A walk through minibinder design against a DUF3576 protein

The target was a DUF3576 domain-containing protein from Azospirillaceae, possibly just one domain of it.

Target sequence: MTLSPWMRAGAVAAALLLTGCSSSMAWLGGDPPPDDNSVPAAASPSLVGRGEWRGTLSRAQSTTYLVARNASEWQSLWDLVGTREPGTLPDRLMALGVFSGSRNSSGAGVEIVNTRVEHRDGMRDLLVVEFREFDQAAHMPNGSLTSPYAIVLVDWTDAPVRFAKVP

Starting binder, 81 residues: MSEAQRRIFDRFREEIRRIAERNPERGRRLMRRLENNYEYFERVFREQPGPATGFLNVRTPEDDFEEFVENMREEIERLLR

Predicted complex (target, then binder):
Amino acid sequence: MTLSPWMRAGAVAAALLLTGCSSSMAWLGGDPPPDDNSVPAAASPSLVGRGEWRGTLSRAQSTTYLVARNASEWQSLWDLVGTREPGTLPDRLMALGVFSGSRNSSGAGVEIVNTRVEHRDGMRDLLVVEFREFDQAAHMPNGSLTSPYAIVLVDWTDAPVRFAKVP
Amino acid sequence: MSEAQRRIFDRFREEIRRIAERNPERGRRLMRRLENNYEYFERVFREQPGPATGFLNVRTPEDDFEEFVENMREEIERLLR
């Protein structure tokens, strides 16, 4: 297998160690981003170090956004990834998931870059989940199918949630 | 936003002008809220990232618009009585 720098940059190795599913085998190389998800985010405390997963393969055929607030929804989120859930959803946390859907590029990826509270005149505060899509294989012809996803854990809230793509 | 949605804003503007005849301060405050939300929804509907086919526990701009309309209608009705 020819490994390019972009393939190593996008892997989430922790999830790969736990899976027996063939859909995640493309990332067995184990060049993960740093496991340490304790990135300080003083302006965005909801992204502080609770758990992150990213991968290039999932069962999602089209763009899908999920907020999992309980164990059943957490299991449904991992069913969409196509691997066994990595553990139980911790108390007081919830999961945010972005699934790009099918792509014809081995370099296609998605990441959750921020959450912010949006205050609206006369309406409930909204949790806005900002995500970015990218393609690191822009110069390579390829027919490799991917279905990238990104999942983060945040503090539990019943606030309405909207997903927003950012440049 | 759709033309129907813009027409809802026009109707609210007219009703708020009637409120302002009796209470200019409340009328001004409501008009500011209406116009802030007009700008908000024009932006949000313009900036949608494209159609998605799967959702779990996610609010859409349309859901938010319906809530805004209901809240604004309730406030206007309260003040016109």
């Amino acid at each position: 297998m020819t490994l390019s720098p972009w393939m190593r940059a996008g892997a989430v190795a922790a999830a790969l160690l736990l899976t027996g599913c063939s859909s995640s085998m493309a990332w067995l190389g184990g060049d993960p981003p740093p496991d340490d998800n304790s990135v300080p985010a003083a302006a965005s405390p909801s992204l502080v170090g609770r758990g992150e997963w990213r991968g290039t393969l999932s069962r999602a055929q089209s763009t899908t956004y999920l907020v999992a607030r309980n164990a059943s929804e957490w299991q449904s989120l991992w069913d969409l990834v196509g691997t066994r859930e990595p553990g139980t959803l911790p108390d007081r946390l919830m999961a945010l998931g972005v699934f790009s859907g099918s792509r014809n590029s081995s370099g296609a990826g998605v990441e959750i870059v921020n959450t912010r509270v949006e205050h609206r005149d006369g309406m409930r505060d909204l949790l806005v989940v900002e995500f970015r899509e990218f393609d690191q294989a822009a110069h390579m012809p390829n027919g490799s199918l991917t279905s990238p996803y990104a999942i983060v854990l945040v503090d539990w809230t019943d606030a309405p949630v909207r997903f927003a793509k950012v440049p | 936003m759709s033309e129907a949605q813009r027409r809802i804003f026009d109707r609210f503007r007219e009703e708020i002008r009637r409120i302002a005849e009796r209470n200019p301060e409340r009328g001004r405050r409501l008009m500011r809220r209406l116009e802030n939300n007009y700008e908000y929804f024009e932006r949000v509907f313009r900036e949608q990232p494209g159609p998605a086919t799967g959702f779990l526990n996610v609010r859409t701009p349309e859901d938010d618009f319906e809530e805004f309309v209901e809240n604004m209608r309730e406030e206007i009705e309260r003040l016109l009585r």

The site included a target strand running through Y65 and V67, a stretch around R162, and a largely charged patch from E118 to M123. The binder laid a short strand alongside the first of these, while its second and third helices met the rest. All structures and binding effects here are computed estimates that would need testing at the bench.

Trial 1. F55L+R59V was predicted to strengthen binding over the starting design. On the binder's strand, leucine rested against target Y65 as phenylalanine had. In the following loop, valine kept arginine's backbone hydrogen bond to target V161 and its contact with P160, though not the packing against V161. Binder Y40 lost its hydrogen bond to target R162. Removing a positive charge near that arginine may have helped, but neither change was tested alone. This design became the current lead.

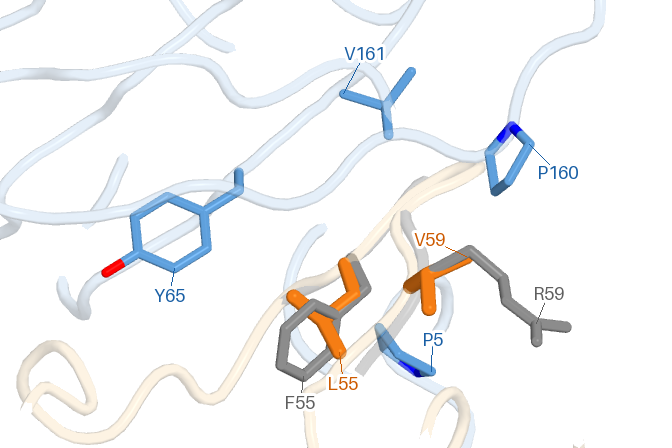
F55L and R59V near target Y65, P160 and V161, with old side chains gray, new ones orange and target residues blue. In every panel, a dashed line is a polar contact in that particular model; the discussion ignores those that don't recur across predictions.

Trial 2. Introducing Y40L+G54H sharply lowered predicted affinity, and no reliable pose emerged. Y40, on the binder's second helix, had hydrogen-bonded to target E118 and leaned against E118 and R120. G54 had paired its backbone with target T63 and Y65. Leucine lacks the ring and hydroxyl, while histidine adds bulk where glycine had no side chain, so either could have been responsible. The current lead stayed.

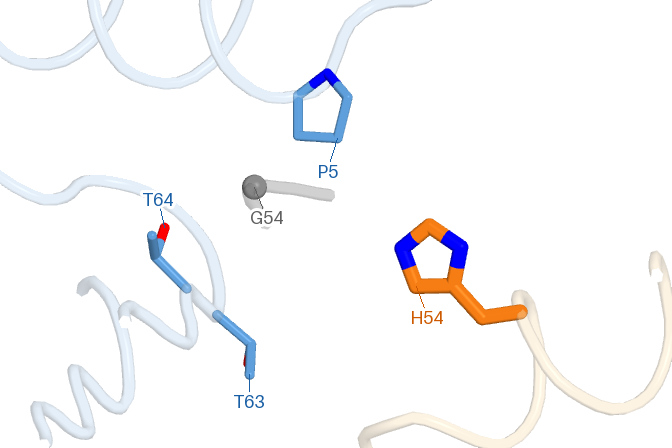
G54H overlaid on the earlier pose, beside target T63 and T64.

Trial 3. With A52M+E67I, the binder was expected to hold the target more loosely than the current lead did. Alanine, in the loop before the strand, had nestled against target T63 and Y65; methionine only grazed T63, suggesting a poor fit for a long side chain. On the third helix, isoleucine kept contact with target M123 but gave up glutamate's salt bridge to R124. Neither change was kept.

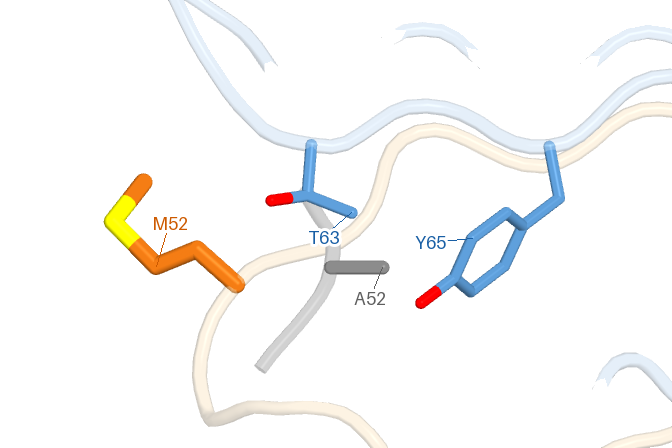
A52M with target T63 and Y65.

Trial 4. Y40F+E67S was predicted to leave binding about unchanged. Phenylalanine still lay against target E118 and R120 without tyrosine's hydrogen bond. Serine lost the salt bridge to target R124 and most contact with M123, which binder N71 now met. Both polar links therefore looked dispensable in this setting. The current lead remained.

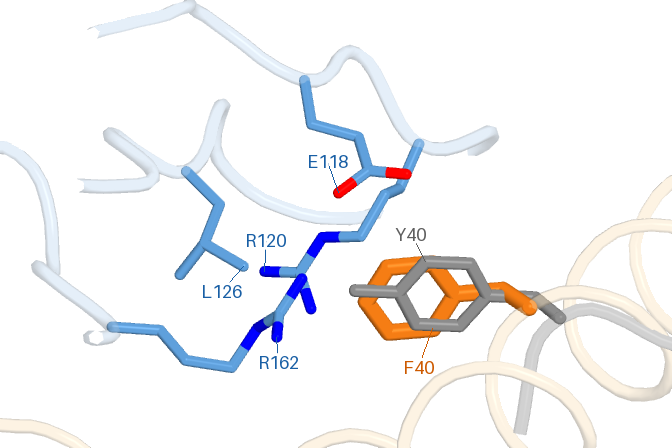
Y40F among target E118, R120, L126 and R162.

Trial 5. Introducing Y40Q+P51T lowered computed affinity. Glutamine preserved the hydrogen bond to target E118 but not the ring's packing, and loop residue 51 still only brushed target T63. Binder R43 lost a salt bridge to target E118, while binder D64 gained one to R162. Taken with trial 4, this suggested that the ring at 40 mattered more than its hydrogen bond, although P51T may have contributed. The pair was dropped.

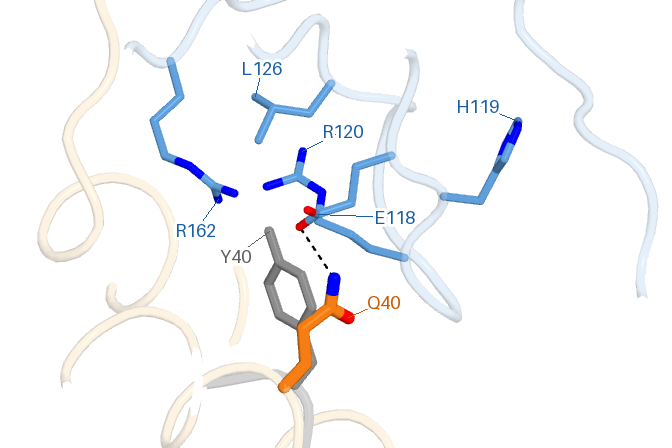
Y40Q near target E118, R120 and R162.

Trial 6. The P49I+T53N variant was modelled as binding far more loosely. In the binder's loop, isoleucine traded proline's light contacts with target Y65, F131, F163 and K165 for packing against A164. Asparagine still hydrogen-bonded to target S62 but lost threonine's packing there and its backbone pairing with T63. Binder V58 also left target L66. The strand's approach may have been disturbed, and a new salt bridge from binder D64 to target R162 did not compensate. The current lead stood.

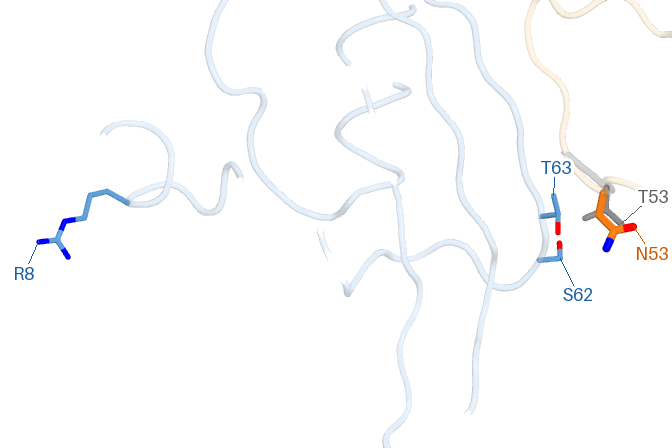
T53N beside target S62 and T63.

Trial 7. R33K+Y40N, both on the second helix, was expected to weaken binding. The pose shifted: lysine reached target D121 but no longer G122, asparagine scarcely met target E118, and binder N36 lost its hydrogen bond to D121. This again fitted a need for an aromatic ring at 40, without excluding a cost from R33K. Both changes were set aside.

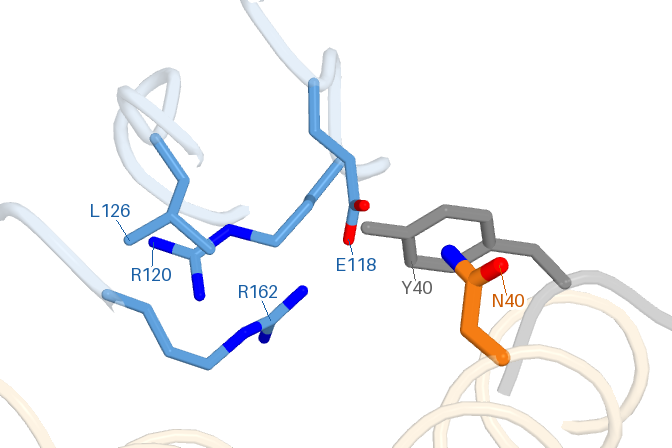
Y40N with target E118, R120, L126 and R162.

Trial 8. Introducing L55I+F68Y kept predicted affinity about level. Isoleucine only skimmed target T64 and Y65, whereas leucine had sat against Y65. On the third helix, tyrosine met target M123 as phenylalanine had. Binder Y40 and F41 gained contact with M123 while binder E67 lost it, and Y40 regained its hydrogen bond to target R162. Gains and losses may have balanced, and the current lead was retained.

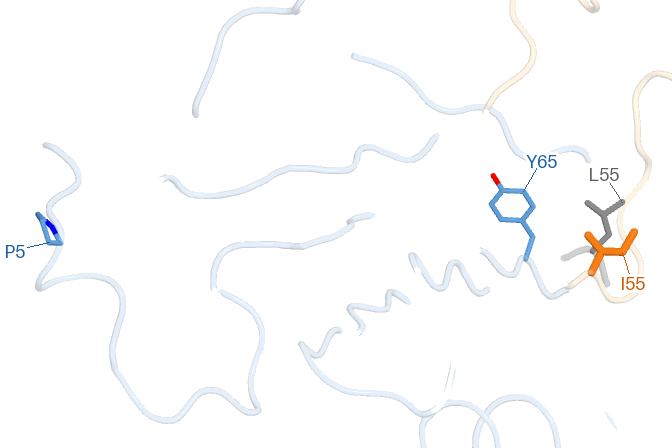
L55I near target P5 and Y65.

Trial 9. With P51E+D64E, the binder was predicted to hold the target more tightly. Proline had only brushed target T63; glutamate formed a salt bridge with K165, despite the like charge of target E133 nearby. On the third helix, the longer E64 kept aspartate's salt bridge to target R120, added one to R162 and touched L126. Binder Y40 switched its hydrogen bond from target E118 to R162, binder V59 gained contact with R162, and binder T53 lost its packing against target S62. Better pairing with positive charges plausibly explained the gain, though the credit could not be divided. This became the current lead, retaining F55L+R59V.

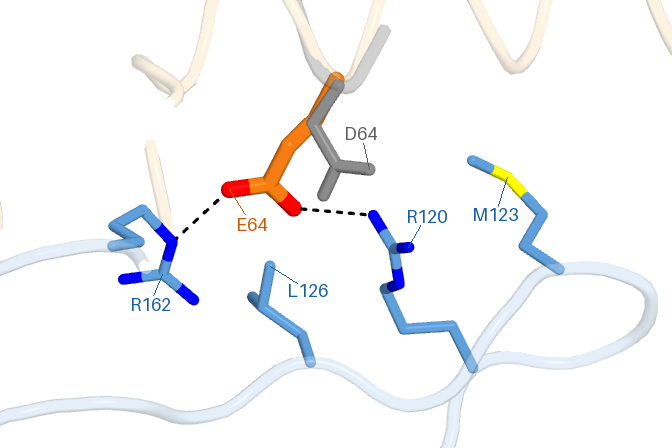
D64E among target R120, M123, L126 and R162.

Trial 10. Y40F+P61N was predicted to weaken binding greatly, with no trustworthy pose. Both original residues had engaged target R162, Y40 through a hydrogen bond and P61 through packing from the third helix. Y40F had been tolerated in trial 4, which cast suspicion on losing the rigid proline. However, the hydroxyl now had a different partner and might have mattered more. The current lead stayed.

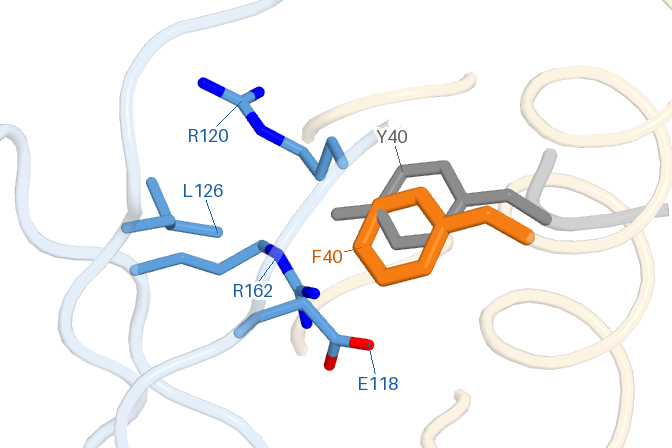
Y40F overlaid on the earlier pose, near target E118, R120 and R162.

Trial 11. Introducing R43N+Q48W lowered expected affinity by a wide margin. On the second helix, arginine had formed a salt bridge with target E118, although close to positive R116; asparagine made no lasting contact. Loop residue 48 went from grazing target R162 and F163 to pressing against Y65 and R162. The lost salt bridge or the added bulk could have been costly. Neither change was carried forward.

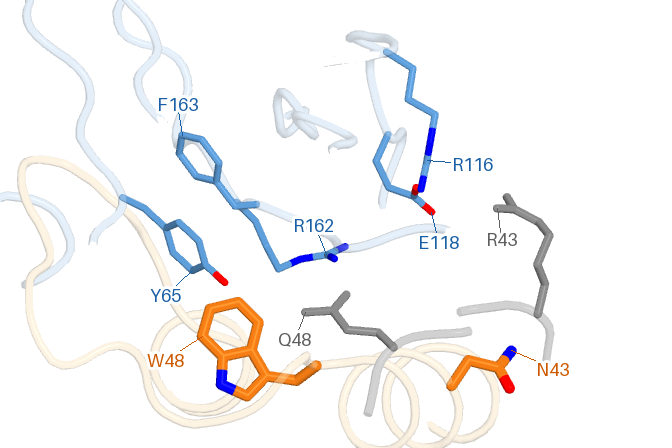
R43N and Q48W with target Y65, R116, E118, R162 and F163.

Trial 12. The V58A+E64Q variant was computed to bind more loosely. In the loop after the strand, valine had touched target Y65, L66 and F163; alanine reached only F163. Glutamine kept contact with target L126 and hydrogen-bonded to R162, but could not form glutamate's salt bridges. Binder R43 also lost its salt bridge to target E118, which binder Y40 now hydrogen-bonded. Reduced hydrophobic contact and lost charge pairing were both plausible causes. The current lead held.

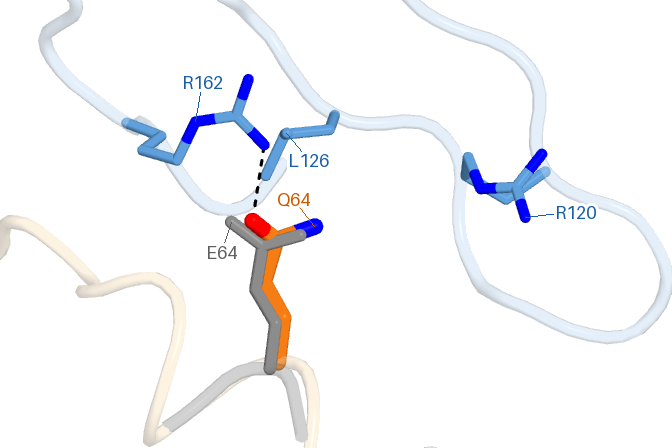
E64Q near target R120, L126 and R162.

Trial 13. R43Y+V44D was expected to weaken binding severely. These second-helix positions had supplied a salt bridge to target E118 and packing against R162, and neither replacement made sustained contact. Aspartate thus found no partner in the nearby arginine. Binder P61 and E64 lost their packing against target R162 and L126, respectively, although binder E67 gained a hydrogen bond to the backbone of target R124. The pair was discarded.

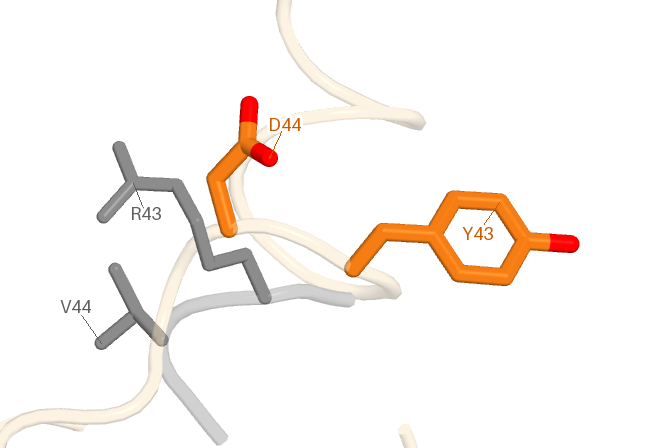
R43Y and V44D, with the old binder overlaid on the new pose.

Trial 14. Introducing G54K+V59I sharply reduced predicted affinity and left no dependable pose. G54 had paired with the target's strand, while V59 had hydrogen-bonded to the backbone of target V161 and touched P160 and R162. Lysine was much the larger change and might have obstructed strand pairing, but isoleucine's extra carbon could not be cleared. The current lead was unchanged.

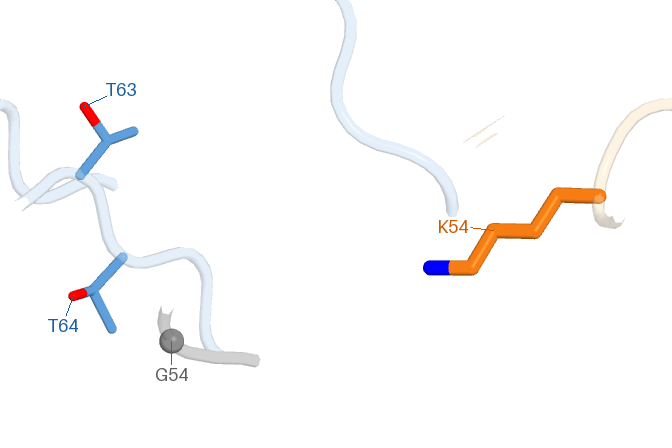
G54K overlaid on the earlier pose, beside target T63 and T64.

Trial 15. With G54H+V59I, modelled binding was also far looser, and the pose was again uncertain. The same backbone links were at stake. Every variant replacing G54 had now fared badly, including trial 2 without V59I, which pointed toward a need for glycine without isolating it. Neither change was adopted.

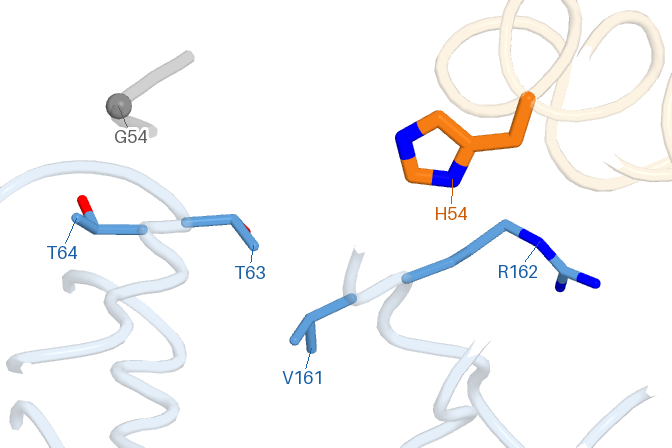
G54H overlaid on the earlier pose, with target T63, T64, V161 and R162.

Trial 16. N57T+F68R was predicted to weaken binding greatly, and the binder could not be placed reliably. Just past the strand, N57 had hydrogen-bonded to target E73 and the backbone of V67, a span that shorter threonine might not manage. Arginine put a charge where F68 had made hydrophobic contact with target M123. Either could have mattered, and the current lead remained.

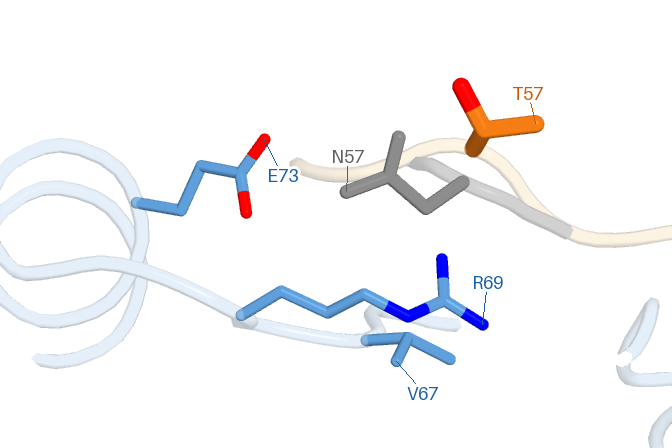
N57T overlaid on the earlier pose, near target V67, R69 and E73.

Trial 17. Introducing V58M+E64K lowered computed affinity steeply, with no credible pose. Methionine may have crowded the space that valine occupied beside target Y65, L66 and F163. Lysine reversed the charge that had paired with target R120 and R162, making repulsion a likely contributor. Both changes were dropped.

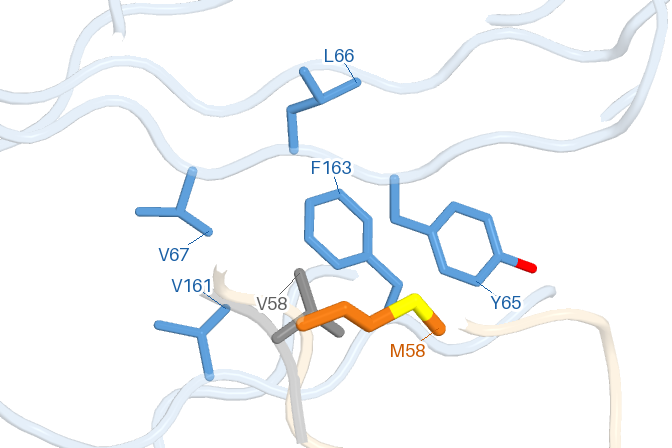
V58M overlaid on the earlier pose, among target Y65, L66 and F163.

The best design overall came from trial 9 and carried P51E+F55L+R59V+D64E. It was predicted to bind far better than the start, with a confidently modelled interface.

Final sequence: MSEAQRRIFDRFREEIRRIAERNPERGRRLMRRLENNYEYFERVFREQPGEATGLLNVVTPEDEFEEFVENMREEIERLLR

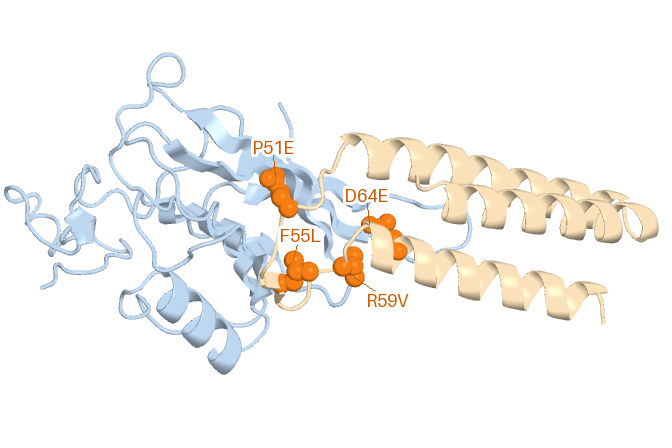
The final complex, with the target pale blue, the binder pale orange and side chains differing from the start as orange spheres.

Because the changes came in pairs, preferences at single positions remained inferences. The predictions favored a binder that paired its backbone with target T63, Y65 and V67 through G54 and L56, and with V161 through V59. Around that strand, they favored small A52, T53 and N57 for hydrogen bonding, and moderately sized hydrophobic residues at 55, 58 and 59.

On the binder's helices, they favored an aromatic ring at 40 against target E118 and R120, arginine at 43 for E118, V44 and P61 against R162, and an aromatic ring at 68 for M123. Binder R33, N36 and N37 held target D121. Glutamates at binder 51 and 64 suited target K165 and the R120 and R162 pair, respectively. The predictions argued against bulk at 52 or 54, resizing V58, losing the ring at 40, replacing R43, and neutralizing or reversing the charge at 64.